Side-chain edits in a minibinder against a Latilactobacillus transcriptional regulator

How does a small protein hold on to a surface made largely of polar and charged side chains? Such groups are already well served by water, and a binder has to repay them for the water it displaces. That was the problem posed by this site, a patch of helices and loops on a TerR family transcriptional regulator from Latilactobacillus.

The target had this sequence: MRTKEFETTAVLDKAMLVFWRQGYEQTSMQNLVDEMGIHRRSIYDTFGDKHQLFIAVLAHYHDQITATFNQIINDYSDLSSRLTAIFEAFINHPAQQPDGCLVVNTATALSTLEEDIQQLIKRYLQQEQAMLQRLLIEGQAELQPPIKSELLAATLQNALVGIRVMAKVNPDSEALIVTAHQTLQILPWKEAL

The starting design, a minibinder of 63 residues, had this one: MTLEEEAKEAVKVYRQKKKLKDLTEEEYKFILDFHVDKYNSKNPGEYVELEEFAEAFLKEYNK

The two are predicted to dock like this:
Amino acid sequence: MRTKEFETTAVLDKAMLVFWRQGYEQTSMQNLVDEMGIHRRSIYDTFGDKHQLFIAVLAHYHDQITATFNQIINDYSDLSSRLTAIFEAFINHPAQQPDGCLVVNTATALSTLEEDIQQLIKRYLQQEQAMLQRLLIEGQAELQPPIKSELLAATLQNALVGIRVMAKVNPDSEALIVTAHQTLQILPWKEAL
Amino acid sequence: MTLEEEAKEAVKVYRQKKKLKDLTEEEYKFILDFHVDKYNSKNPGEYVELEEFAEAFLKEYNK
């Protein structure tokens, strides 16, 4: 009788950090075995191969980011605070968490991306843009009309992608925060931020 | 694909890369790890350990 010797969430957290730090292509199954601390066979039985494990890891990461965004939205009622906190979430993160964003890193480091991973990344970025658009519509009272919410959401997402890339290139939190705040000035605010 | 067929493919990849530069032990192990993972993903229920694959690799390499 085989028993489960690990918590799925705990080992996914470990696999997530390996992929986040090393990238998909450069990560071997042995790297994952060593870091996850479970038998190689257990990885195959639970998750499948490296490709299937990475898909599970991406979903796991996306759930964590979604929970973070939902917490921010619940913590603030005004658009400016919500957008500021969303941008800062990728700059002011726990020291043990790698810089940047696993979704964005996957999108930019793709020499061997399979089609299903590409579609997953596309879906996650589309969901992020839709969330930004919803926030703009909900907070439109803070903005000078007319509100081109779809275009503004796309613009904000491009900037948010850029911050996640720049966090890896130059992890200077103070400089990144200044850039994020300046970026948000692009919106047609009724009241100066 | 059989174990022998995947081992032959791994040997081909190793030889091609070796033409470009001398490979380190870690680069060799990475090739083995990649190919055993490919074999295991295509042959559910016929799981092969890395060491067993390495033996198949060496058998093909020495032919």

Nothing here was measured: the structures were predicted, and every outcome was inferred from them. Each mutant was made from, and compared with, the best design up to that point, which I'll call the template. The first template was the starting design, which could not be placed on the target with any confidence.

The first mutant changed D to L at position 37, in the binder's second helix. With the template unplaced, the aspartate had no known partners. For the leucine variant, predicted binding to the target deteriorated. It had no reliable placement either, so contacts could not explain the cost of trading a carboxylate for a hydrocarbon.

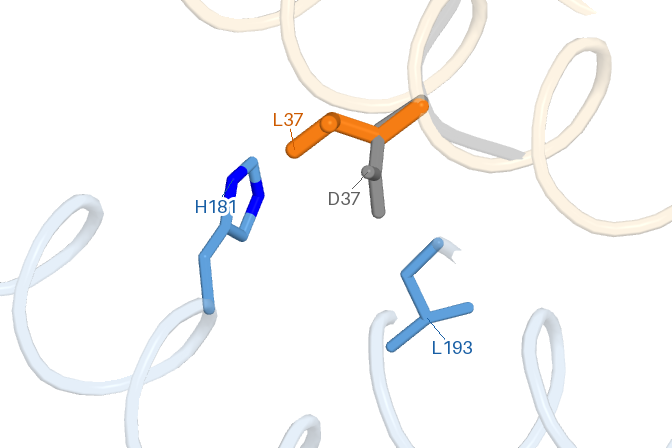
D to L at position 37, with the old binder laid onto the new pose, the old side chain in gray, the new one in orange, and target H181 and L193 in blue. The close-ups each come from a single predicted structure, whose polar contacts are dashed; the text counts only contacts that most of the models share.

Next came T to E at position 2, in the loop at the binder's amino terminus, again with no contacts to assign. Given this edit, the model expected binding that was about the same. The added negative charge left the placement uncertain, and the threonine stayed.

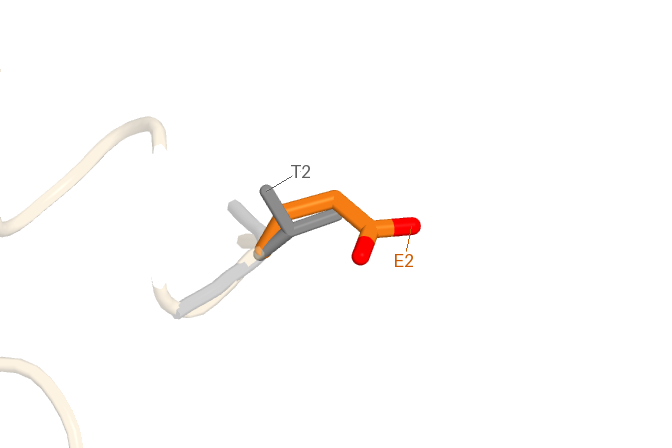
T to E at position 2, with no target residue near enough to be drawn.

Then D to E at position 37 was examined, which lengthened the still unplaced aspartate by one methylene and kept its charge. Predicted binding was diminished by it. No trustworthy pose emerged, though the result suggested that negative charge alone was not what mattered at this position.

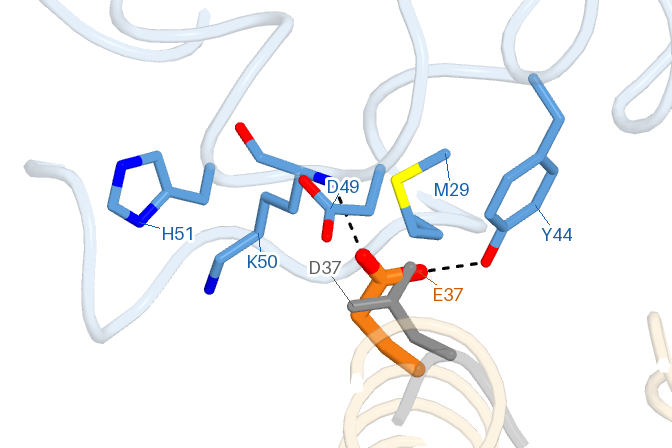
D to E at position 37, shown with target M29, Y44, D49, K50 and H51.

The following mutant changed N to Q at position 40, about a turn further along the second helix, where the asparagine likewise had no defined partners. Set against the template, it was predicted to perform far better. The binder now took up a definite position, with its Q40 lying against target Y44. Both side chains end in an amide, so the extra methylene plausibly supplied the reach needed to meet the aromatic ring. This mutant became the template, and its pose let us see what the other residues touched.

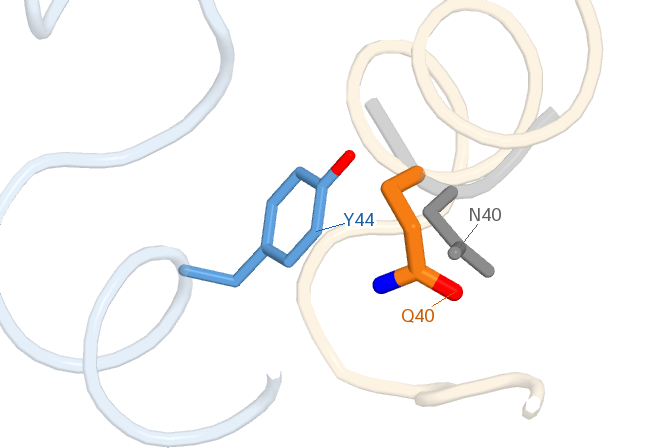
N to Q at position 40, shown with target Y44.

On that template came D to N at position 37. The aspartate sat against target M29, Y44 and D49, and hydrogen-bonded to Y44 and to the backbone of K50. Its negative charge lay close to that of D49. For the neutral asparagine variant, computed binding deteriorated. N37 kept the hydrogen bonds and the contact with M29, but no longer packed against Y44 or D49. A carboxylate generally accepts stronger hydrogen bonds than an amide, and that advantage, together with the closer fit, may have outweighed the repulsion.

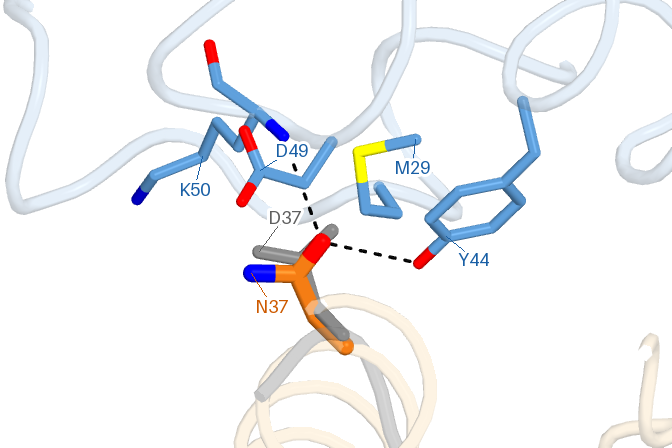
D to N at position 37, shown with target M29, Y44, D49 and K50.

Earlier in the same helix, the next edit was F to V at position 30. The phenylalanine rested on target Q26 and S28. Given valine, the model expected diminished binding. V30 made no lasting contact with the target, probably because a short, branched side chain could not span the distance that the ring had covered.

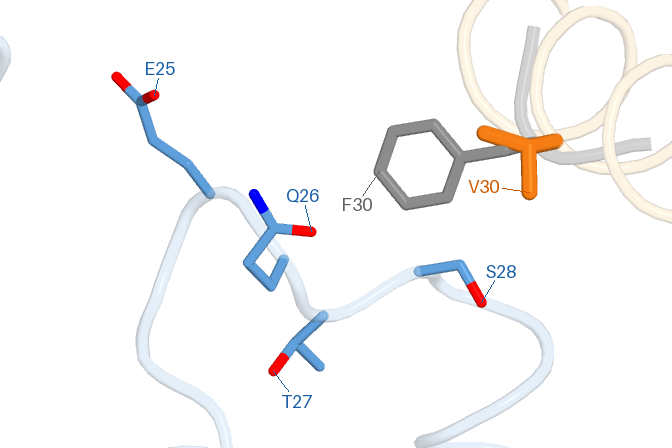
F to V at position 30, shown with target E25, Q26, T27 and S28.

F to K at position 30 was also examined, putting a long, flexible cation in place of the ring that lay on target Q26 and S28. Modelled binding was reduced by it. The lysine found no stable partner, even with target E25 in the neighbourhood. Taken with the valine, this suggested that neither length nor hydrophobicity alone could stand in for a broad, flat ring.

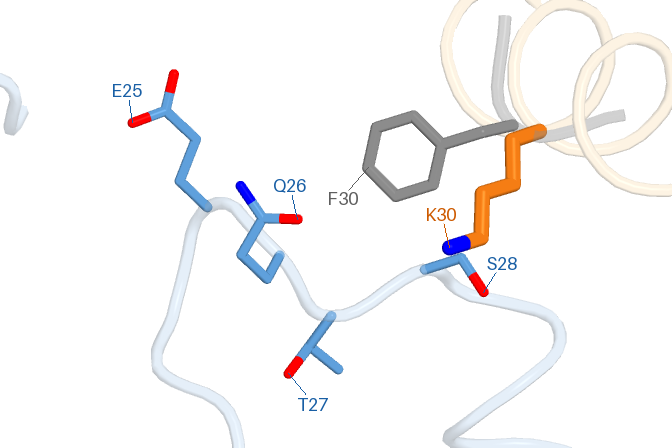
F to K at position 30, shown with target E25, Q26, T27 and S28.

Another mutant changed D to I at position 37, where the aspartate was lodged among target M29, Y44 and D49 and hydrogen-bonded to Y44 and the K50 backbone. In the predictions it fell far below the template. The binder could no longer be placed reliably. An isoleucine side chain cannot accept hydrogen bonds, so it would probably have covered the target's donors while offering them nothing in return.

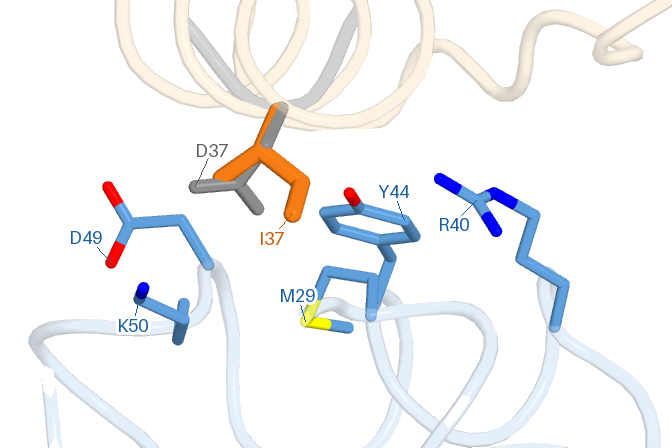
D to I at position 37, with the variant laid onto the earlier design's pose beside target M29, R40, Y44, D49 and K50.

Over in the first helix, E to K at position 4 reversed the charge of a residue that had no consistent contact with the target. For this variant, predicted binding weakened. K4 made no such contact either, but things shifted elsewhere: binder L50 came to rest on target R40, while binder F30 lost its hold on target Q26 and S28. The edit may have altered how the whole binder sat, although the contacts did not reveal how.

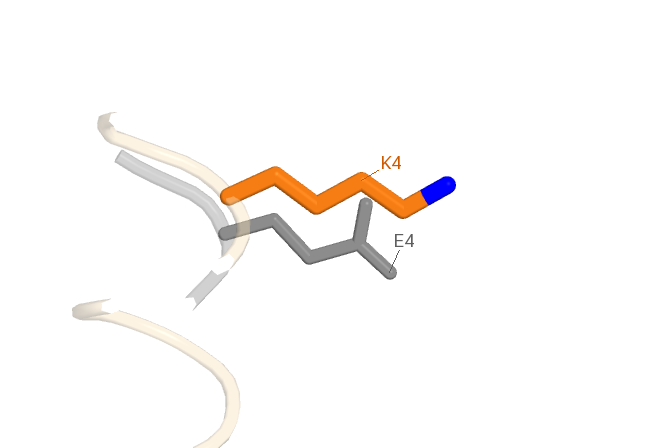
E to K at position 4, with no target residue near enough to be drawn.

Then came Q to R at position 40, replacing the glutamine that leaned on target Y44. Given arginine, the model expected greatly diminished binding. The pose became uncertain. Arginine can stack on tyrosine, but here it may have been too long, or its charge unwelcome near target R40. With the shorter asparagine also ranked far lower, glutamine appeared to offer a suitable length without a charge.

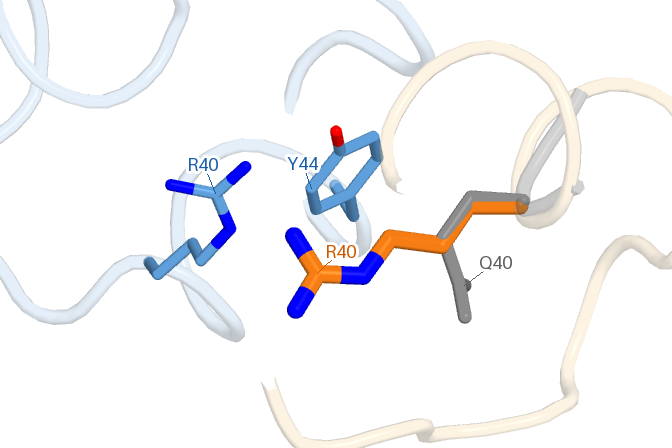
Q to R at binder position 40, with the variant laid onto the earlier design's pose beside target R40 and Y44.

Next door, S to E at position 41 was examined. The serine touched target D49 and formed a hydrogen bond with it. Predicted binding was sharply diminished by the edit, and no dependable pose remained. A hydroxyl can donate a hydrogen bond to a carboxylate, whereas glutamate would bring more bulk and a like charge, so an attraction had probably become a repulsion.

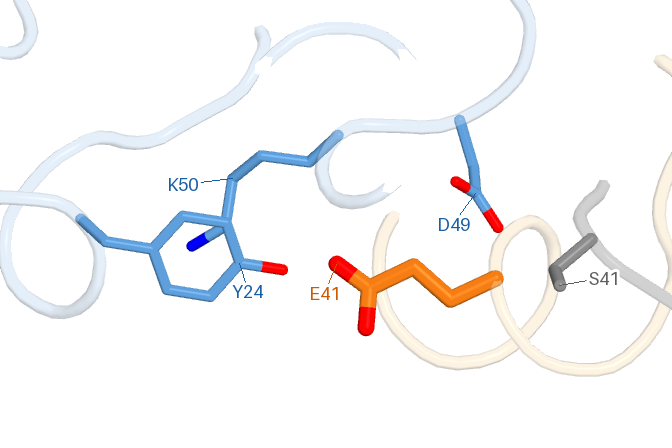
S to E at position 41, shown with target Y24, D49 and K50.

The next mutant carried D to R at position 37. The aspartate had contacted target M29 and bonded to Y44 and the K50 backbone, right beside the negative charge of D49. Compared with the template, the mutant was predicted to do far worse. It had no settled position on the target. Whatever attraction D49 might have offered, arginine was probably too large, and it presented hydrogen-bond donors where the backbone seemed to call for an acceptor.

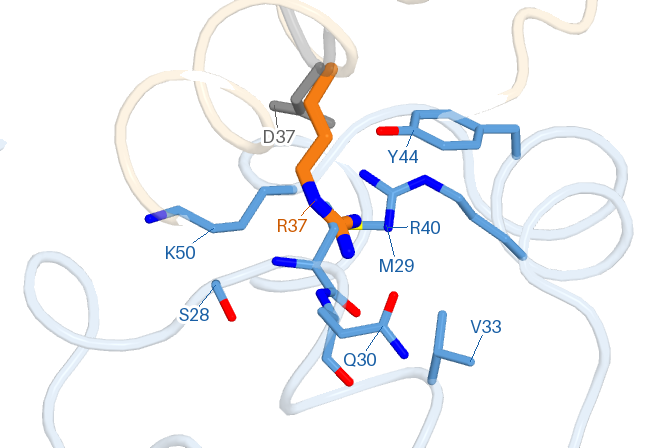
D to R at position 37, with the variant laid onto the earlier design's pose beside target S28, M29, Q30, V33, R40, Y44 and K50.

One helical turn back lay the site of the next edit, D to E at position 33. This aspartate nestled against target S28 and M29, hydrogen-bonded to the backbone of M29 and Q30, and formed a salt bridge with target R40. For the glutamate variant, computed binding deteriorated greatly, and the placement became unreliable. Backbone amides at the start of a helix welcome a carboxylate, but they can hardly move to follow one. An extra methylene plausibly pushed the charge out of register.

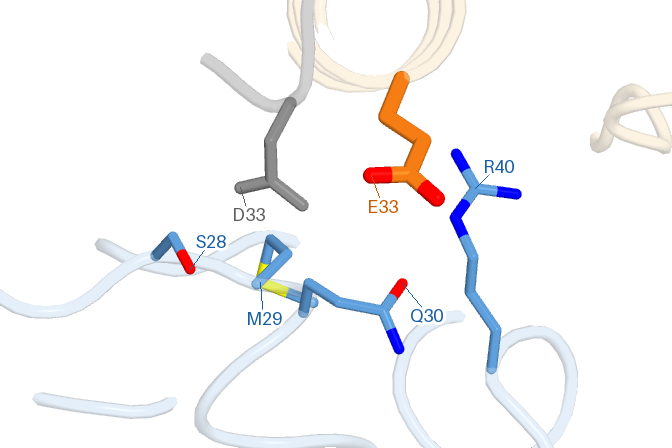
D to E at position 33, shown with target S28, M29, Q30 and R40.

Also in the second helix came V to Q at position 36, where the valine only grazed target R40. Given glutamine, the model expected greatly improved binding. Q36 hydrogen-bonded to target R40 and Y44 and also lay against that tyrosine, while L50, in the binder's third helix, gained contact with target R40. The likely reason was that a longer side chain with an amide tip could engage polar groups for which valine had neither the reach nor the chemistry. This mutant, carrying both Q36 and Q40, became the template.

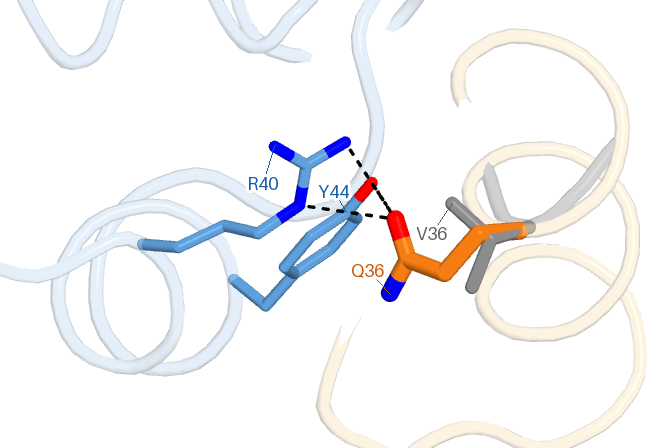
V to Q at position 36, shown with target R40 and Y44.

On this template, D to M at position 33 was examined. The aspartate still touched target S28 and M29, bonded to the M29 and Q30 backbone, and paired with R40. Modelled binding was greatly diminished by the edit. No convincing pose was left. Methionine could neither form the salt bridge nor serve those backbone amides well, so together with the glutamate result it suggested a need for both the charge and the short reach of aspartate.

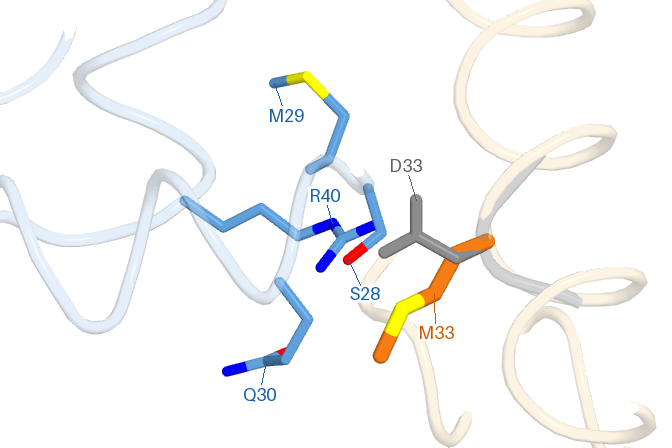
D to M at position 33, with the variant laid onto the earlier design's pose beside target S28, M29, Q30 and R40.

The edit D to E at position 37 then recurred, now with both glutamines present. Here the aspartate pressed against target M29, Y44 and K50, hydrogen-bonded to Y44 and the K50 backbone, and remained near the like charge of D49. Against the template, this mutant was predicted to underperform by a wide margin. It could not be positioned with confidence. As at position 33, the longer acid probably could not put its carboxylate where the donors were.

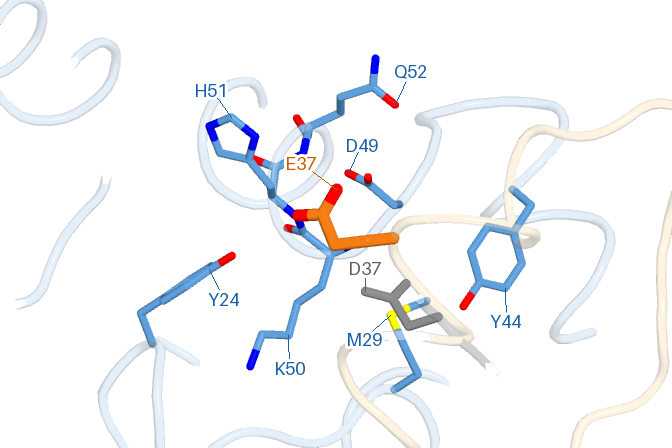
D to E at position 37, with the variant laid onto the earlier design's pose beside target Y24, M29, Y44, D49, K50, H51 and Q52.

The best design overall therefore carried N to Q at position 40 and V to Q at position 36. Its predicted binding ranked far above that of the start, and its interface was modelled with confidence.

Its sequence was: MTLEEEAKEAVKVYRQKKKLKDLTEEEYKFILDFHQDKYQSKNPGEYVELEEFAEAFLKEYNK

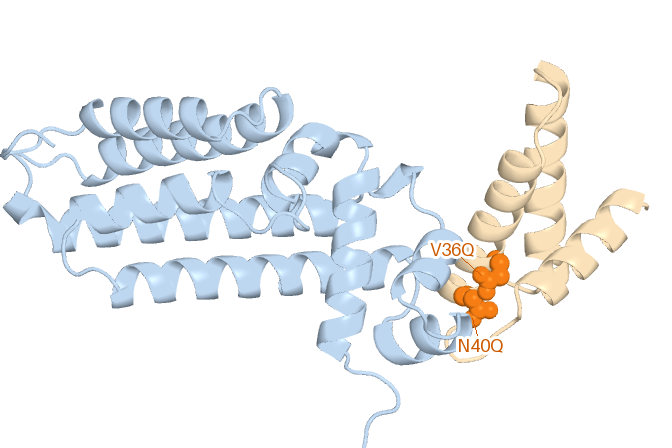
The whole final complex, with the target in pale blue, the binder in pale orange, and the side chains that differ from the start, Q36 and Q40, as orange spheres.

So what did this target want from a binder? The predictions favored one face of the second helix, built around short acids that met the target's backbone. Binder D33 engaged the backbone of target M29 and Q30 and paired with target R40, while binder D37 engaged target Y44 and the K50 backbone. Beside them, the predictions favored glutamine at positions 36 and 40, neutral amides long enough to reach target Y44 and, from position 36, target R40. On either side, they favored an aromatic ring at position 30, against target Q26 and S28, and a small hydroxyl donor at position 41, facing target D49. Binder Y47 lay against target R40, R41 and Y44, and binder L50 against target R40, but neither was varied, so their preferences remained untested.

The predictions argued against lengthening either aspartate or making it hydrophobic, and against neutralizing or reversing the charge at position 37, even with a like charge nearby. They also disfavored valine or lysine at position 30, asparagine or arginine at 40, glutamate at 41, and lysine at 4, although that last position lay away from the interface. Above all, they favored polar groups held at a fitting distance, where a single methylene could make a large difference in either direction.